# Stepwise substitutions in a minibinder against RsfS

The target is the ribosomal silencing factor RsfS from Lactobacillales.

Target sequence: MTNQLNRPLMELIVKAADDRLGQDIVALEVNQLTPLADYFVIVSAKNDRQVNAIVESIAEAVEAADYTVKGIEGKDGHAWVLIDCVDVIVHVFNKEVRSHYNIEKLWNDAPLVNLTALLENDDED

Starting minibinder sequence: HESEEEKEIRNELFFYRLYLLSLIIIKRYGKEEARRHIKALLARFESINPEVVKEVYEAAEEILEQQ

Predicted complex (target, then binder):
Amino acid sequence: MTNQLNRPLMELIVKAADDRLGQDIVALEVNQLTPLADYFVIVSAKNDRQVNAIVESIAEAVEAADYTVKGIEGKDGHAWVLIDCVDVIVHVFNKEVRSHYNIEKLWNDAPLVNLTALLENDDED
Amino acid sequence: HESEEEKEIRNELFFYRLYLLSLIIIKRYGKEEARRHIKALLARFESINPEVVKEVYEAAEEILEQQ
Repeated sequence: MTNQLNRPLMELIVKAADDRLGQDIVALEVNQLTPLADYFVIVSAKNDRQVNAIVESIAEAVEAADYTVKGIEGKDGHAWVLIDCVDVIVHVFNKEVRSHYNIEKLWNDAPLVNLTALLENDDED
Repeated sequence: HESEEEKEIRNELFFYRLYLLSLIIIKRYGKEEARRHIKALLARFESINPEVVKEVYEAAEEILEQQ
């Protein structure tokens, strides 16, 4: 994928997070800032239980689509979990933790992806 | 003004953020390549919070040495 971002994987992850009622879903194009991934996807949850539900939904969707979940970090803490999906790294965290800092500001030079059309599909389907 | 308690919370969250990314790197790349990627990641944040950057690097090195 030398010249293309894995947008299908990012969109799959965003939909899985939305299906579990993830809030404030953001996708950042990070490919020109770090070699770690094409995108970071950031998702807020209301509580630790929802963090776990969103993480499970994403991992199941990624593997069902024949992409790889390489690992999940931070699961023991429940407040902030990272999912390594190779081309996409997903940040899922409890909303109360997010209120102490703005994670997007560490990567504020990354372009935001417009998710409006993707998240409105439920109304048409 | 940021209190000392607020500064400690901010540093802990900054540490945890970089630490989790470092763990991803360690699992992806193997020892020597992981060191290079961790140094590159942490270089982005050196001027912002050098104390936390040093702590993350030391924690990551401890993990790598156990491999």

All structures and effects on binding described here come from computation, not from experiment.

Step 1. The binder receives L to Y at position 23 and R to K at position 28 in helix 1, and H to F at position 37 in helix 2. L23 rests on target E73, and H37 grazes target P35. R28 forms a salt bridge with target D84 and hydrogen bonds to the target backbone at L36 and V86. The combination is predicted to be deleterious and is dropped. The variant cannot be placed reliably, but lysine may be unable to reproduce arginine's several simultaneous bonds.

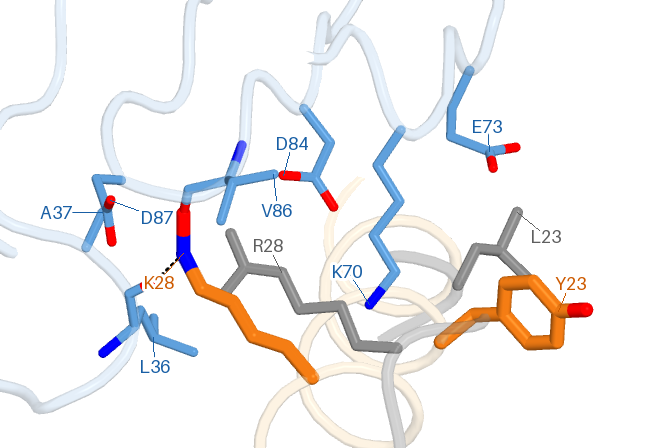
R28K and L23Y, with old side chains gray and new ones orange, beside target residues in blue, including L36, E73, D84 and V86. Only one of the repeated predictions is pictured each time, with dashes for its possible hydrogen bonds; the text goes by what most predictions agree on, which may be fewer bonds.

Step 2. Three substitutions enter helix 1: I to Y at position 24, K to Y at position 27 and R to Y at position 28. I24 lies against target L82, D84 and I89, while K27 and R28 pair with target E73 and D84, respectively. The change is predicted to be harmful, so the starting design remains the parent sequence. No dependable pose emerges. Removing two salt bridges and crowding the site of I24 are both plausible causes.

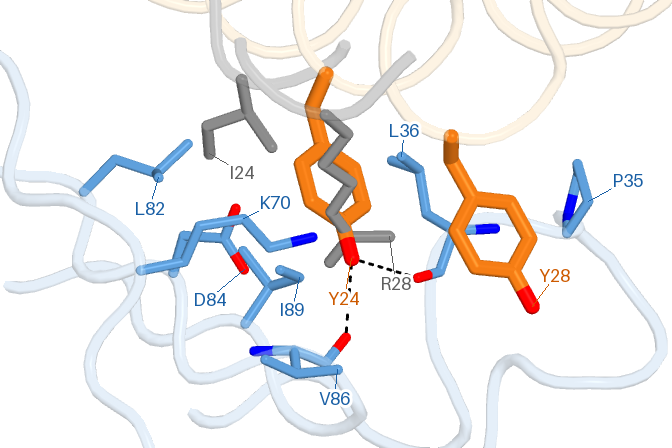
I24Y and R28Y near target L36, L82, D84 and I89.

Step 3. The only substitution is Y to L at position 16, where the helix 1 tyrosine leans on target W80. It is predicted to be deleterious and is not kept. The binding mode becomes uncertain. With these neighbouring residues, leucine may be a poorer partner for the tryptophan than an aromatic ring.

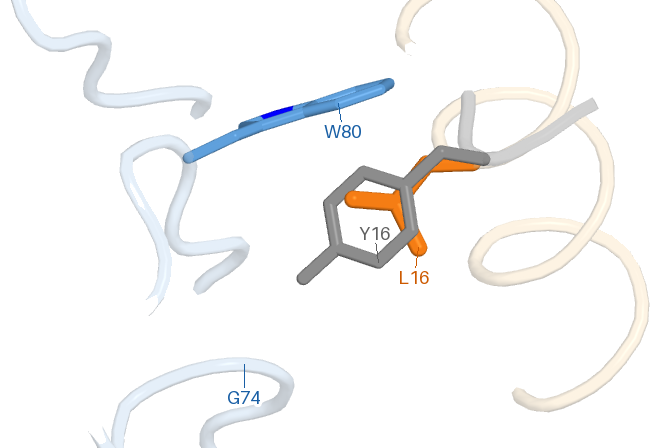
Y16L beside target G74 and W80.

Step 4. Y to L at position 16 is now combined with R to L at position 17 and L to R at position 20. In the parent sequence, Y16 touches target W80, R17 touches target W80, Y101, I103 and L106, and L20 touches target E73, G74 and L82. This set is predicted to be beneficial and gives the new parent sequence. Both new leucines meet target W80, and L17 also reaches Y101 and I103. R20 lies along target E73 and L82 and hydrogen bonds to the backbone of W80. Binder L21 trades target L82 and I89 for L36. Moving the arginine probably takes charge out of a hydrophobic patch and puts it near polar partners. A substitution that fares badly alone can thus belong to a favorable combination.

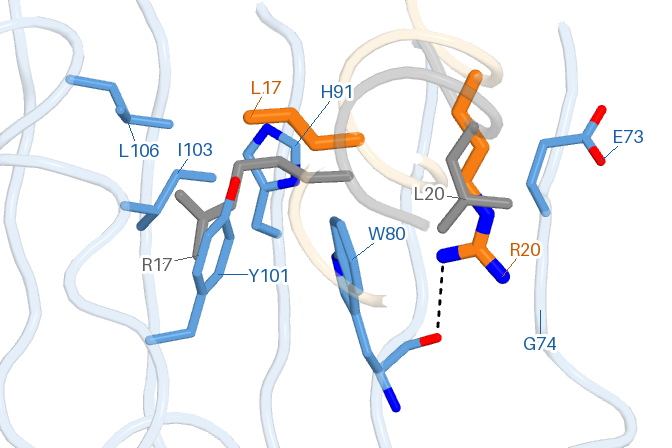
R17L and L20R among target E73, W80, Y101, I103 and L106.

Step 5. F to S at position 14 replaces a helix 1 ring that touches target Y101 and L106. The effect is predicted to be neutral, and the parent sequence stands. Serine retains only the Y101 contact, suggesting that the ring contributes little overall.

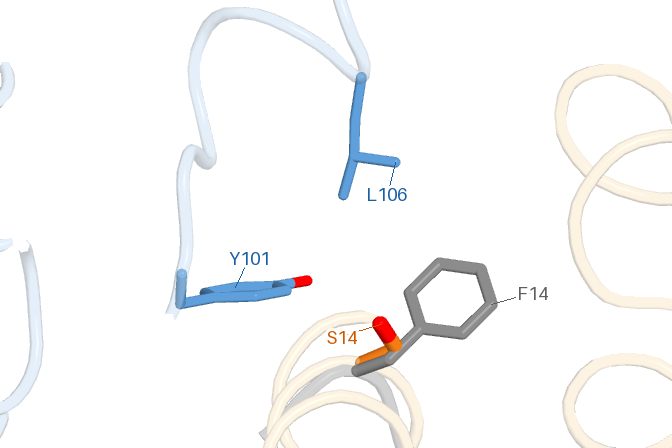
F14S beside target Y101 and L106.

Step 6. The substitutions are F to W at position 14, L to M at position 16 and R to F at position 20. F14 contacts target Y101 and L106, L16 contacts target W80, and R20 bonds to that tryptophan's backbone. Together they are predicted to be harmful and are discarded. W14 and M16 keep their predecessors' partners, while F20 covers target E73, G74, W80 and L82 without the hydrogen bond. That loss is a likely cause, although the three effects cannot be separated.

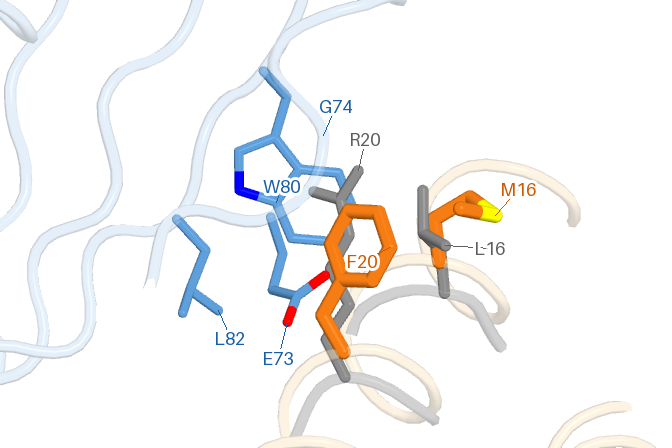
R20F and L16M with target E73, G74, W80 and L82.

Step 7. Helix 1 takes L to M at position 13, R to W at position 20 and I to W at position 24. L13 sits against target W80, V97 and Y101, R20 against target E73 and L82, and I24 against target L36, L82, D84 and I89. The result is predicted to be strongly deleterious, and none is retained. The modelled arrangement is too uncertain to read, but two indoles a helical turn apart may be too bulky, and the arginine's backbone bond is given up.

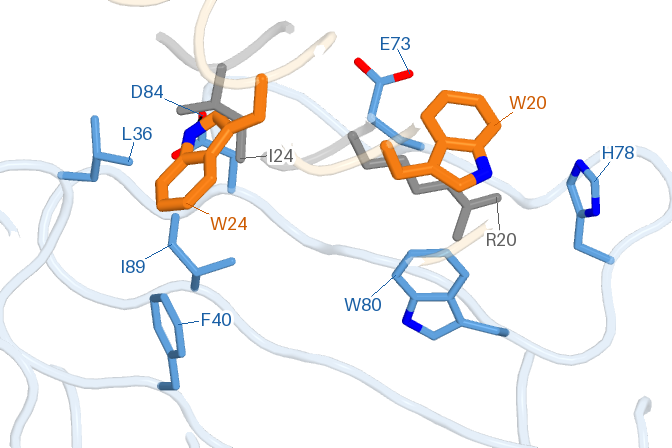
I24W and R20W near target L36, F40, E73, W80, D84 and I89.

Step 8. F to Y at position 14 adds a hydroxyl to the ring that meets target Y101 and L106. This is predicted to be harmful, leaving the parent sequence unchanged. Tyrosine touches the same residues, so the contacts do not explain the difference.

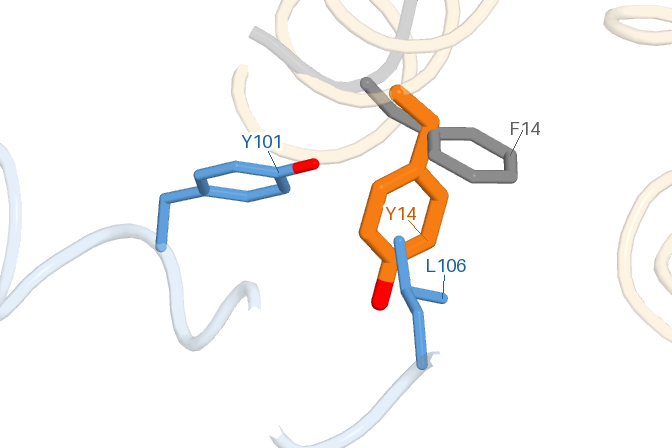
F14Y beside target Y101 and L106.

Step 9. R to L at position 20 restores the starting residue, replacing an arginine that touches target E73 and L82 and bonds to the W80 backbone. The reversion is predicted to be deleterious, and arginine stays. Leucine still meets E73 and L82 but cannot make the hydrogen bond, and binder I24 loses target L36. This isolated change suggests that the polar head of R20 supplies something packing alone cannot.

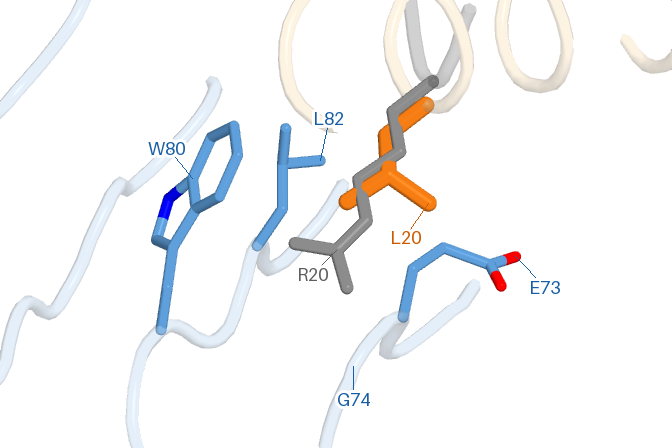
R20L with target E73, G74, W80 and L82.

Step 10. I to N at position 25 alters a helix 1 residue resting on target L36. It is predicted to be harmless but brings no gain, and is not adopted. Asparagine only brushes L36, so close packing here appears dispensable.

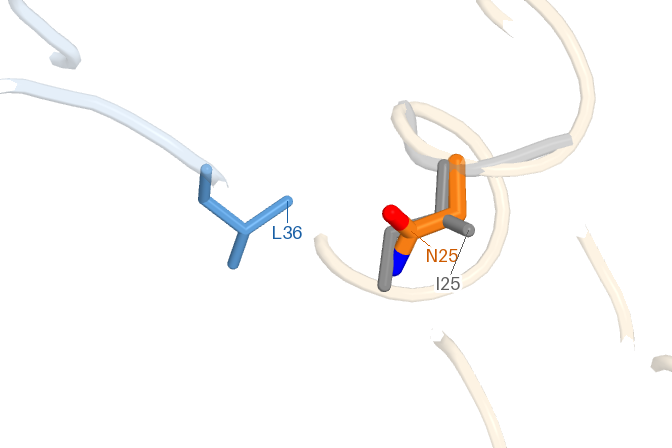
I25N beside target L36.

Step 11. L to A at position 13 shortens a side chain in contact with target W80, V97 and Y101. The substitution is predicted to be helpful and enters the parent sequence. Alanine touches only Y101, but binder E12 now hydrogen bonds to that tyrosine, and binder L16 packs against it in place of L17. Binder I24 loses target L36, and binder K27 loses its salt bridge to target E73. The smaller residue probably lets the helix settle around Y101 in a way that outweighs these losses.

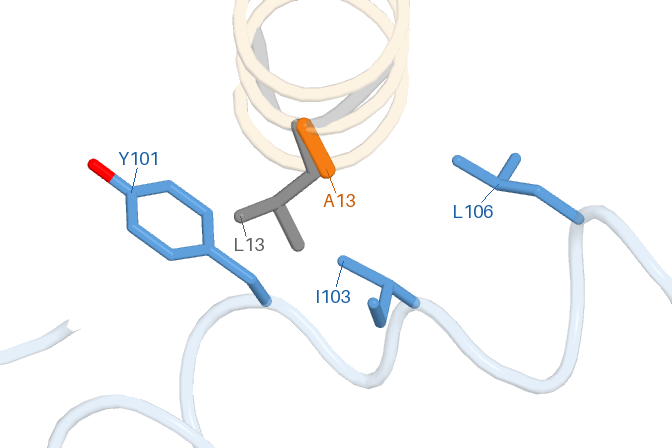
L13A, with the old binder laid onto the new pose, near target Y101, I103 and L106.

Step 12. This step combines L to Y at position 21, K to Q at position 27 and, in helix 2, R to I at position 44. L21 nestles among target L36, F40 and I89, and K27 skims target K70, G71 and I72. R44 touches target L33 and forms a salt bridge with D109. The variant is predicted to be deleterious and is set aside. Y21 reaches further, hydrogen bonding to target H91, but binder R20 and I24 lose their packing against target W80 and L82, respectively. I44 makes only glancing contact. Displaced neighbours or the missing salt bridge may cost more than the new bond returns.

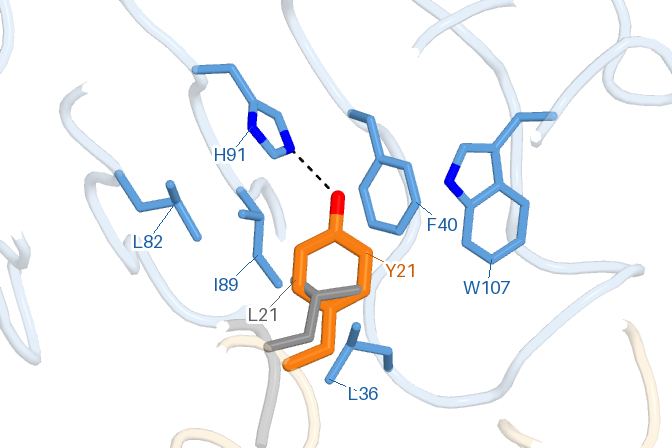
L21Y among target L36, F40, L82, I89, H91 and W107.

Step 13. The binder receives I to S at position 24, R to K at position 28 and L to Y at position 41. I24 contacts target L82, D84 and I89, R28 bonds to target D84, L36 and V86, and L41 in helix 2 lightly touches target T34. Predicted to be very harmful, the set is rejected. No trustworthy pose is available, though serine would plausibly leave a hydrophobic patch uncovered while lysine weakens the adjacent polar network.

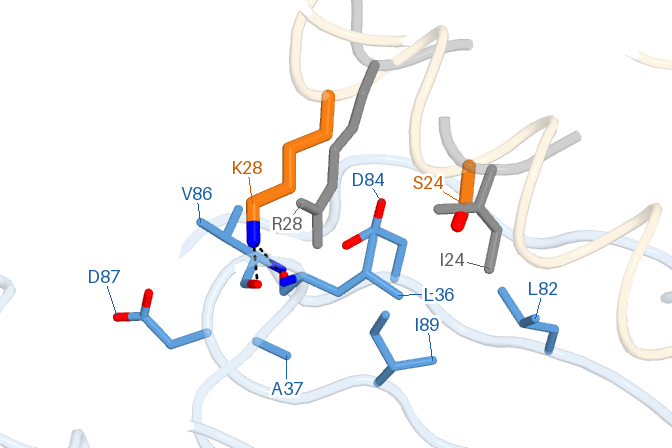
R28K and I24S near target L36, L82, D84, V86 and I89.

Step 14. Helix 1 is given I to Y at position 9, L to F at position 16 and R to D at position 28. I9 touches target H100, L16 touches target W80 and Y101, and R28 pairs with target D84. These substitutions are predicted to be severely deleterious, and the parent sequence is kept. The binder's placement is unresolved. Charge reversal is the most obvious suspect, since aspartate should repel D84 and cannot donate arginine's hydrogen bonds.

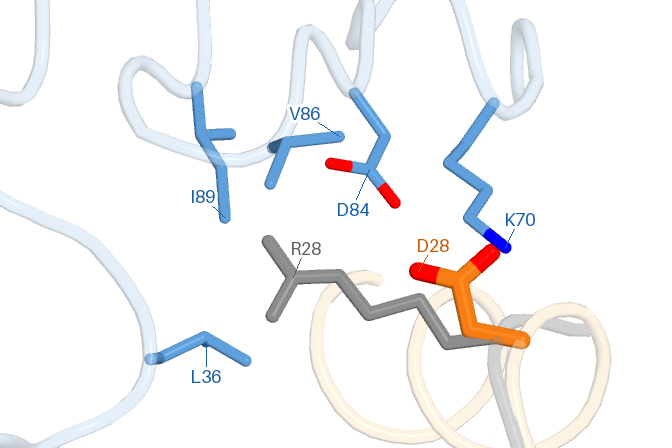
R28D, with the variant laid onto the earlier design's pose, near target L36, D84 and V86.

Step 15. The substitutions are F to L at position 14, S to A at position 22 and K to R at position 54. F14 now touches only target L106, while S22 in helix 1 and K54 in helix 3 have no consistent target partner. The trio is predicted to be beneficial and is carried forward. L14 keeps the L106 contact, and the other two remain off the interface. Binder R28 gains packing against target V86, as does binder F45 against L106. A better fit of leucine or the helix-forming tendency of alanine could contribute, but neither is tested alone.

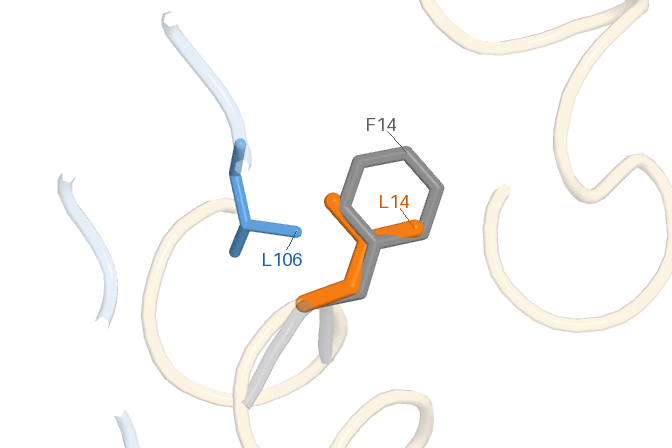
F14L beside target L106.

Step 16. I to L at position 9 accompanies L to N at position 17 and R to L at position 20. I9 meets target H100, and L17 meets target W80, L106 and W107. R20 bonds to the target backbone at E73 and W80 and forms a salt bridge with E73. The outcome is predicted to be highly harmful, and the variant is abandoned. L9 still touches H100, N17 lies against target W80 and I103, and L20 packs without polar bonds. An amide in a hydrophobic patch and the loss of arginine probably outweigh gains elsewhere, including a renewed salt bridge from binder K27 to target E73.

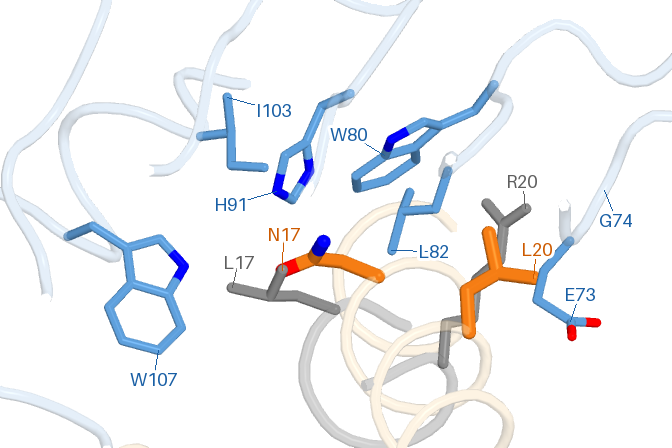
R20L and L17N among target E73, W80, L82, I103 and W107.

Step 17. L to A at position 42 trims a helix 2 residue with no persistent target contact. It is predicted to be helpful and is retained. Alanine does not engage the target either, so the contacts offer no explanation, although an adjustment in the packing of the binder's own helices is possible.

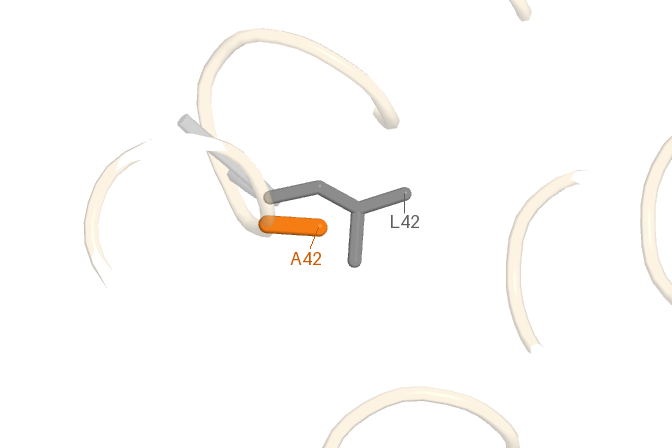
L42A, with no target residue close enough to be drawn.

The best design is the product of step 17, carrying A13, L14, L16, L17, R20, A22, A42 and R54 in place of the starting residues. Together these substitutions are predicted to be strongly beneficial, and the interface is modelled with confidence.

Final sequence: HESEEEKEIRNEALFLLLYRLALIIIKRYGKEEARRHIKALAARFESINPEVVREVYEAAEEILEQQ

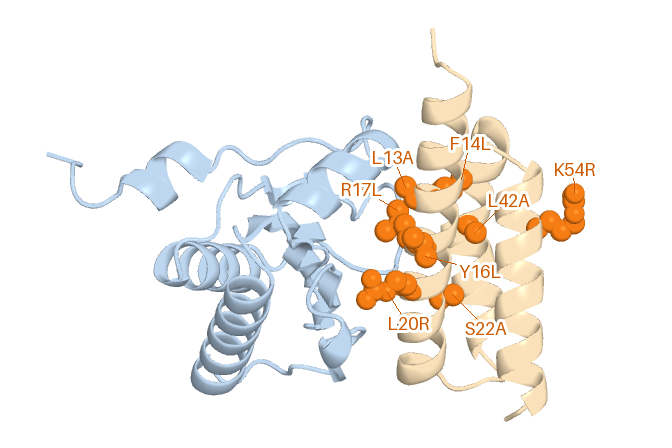
The whole final complex, with the target pale blue, the binder pale orange and side chains that differ from the start as orange spheres.

Against RsfS, the predictions favor a helix with an aliphatic face and two well-placed arginines. Binder R20 engages target E73 and the backbone of W80, while binder R28 engages target D84 and the backbone of L36 and V86. The case for R20 includes a single substitution, whereas R28 is only ever replaced alongside other residues. Binder L14, L16 and L17 cover the target's W80, Y101, L106 and W107, and binder L21 and I24 cover its L36, F40, L82 and I89. A small residue is favored at binder position 13, where alanine accompanies a hydrogen bond from binder E12 to target Y101. Helix 2 adds L41 and F45 against target W107, and R44 opposite target D109.

The predictions disfavor variants that replace either helix 1 arginine, put a polar residue at binder position 17 or 24, or introduce tyrosine or tryptophan at position 14, 21 or 24, although most of this evidence comes from combined substitutions. Binder positions 14 and 25 tolerate a small polar residue, and positions away from the interface, such as 42, can still improve predicted binding.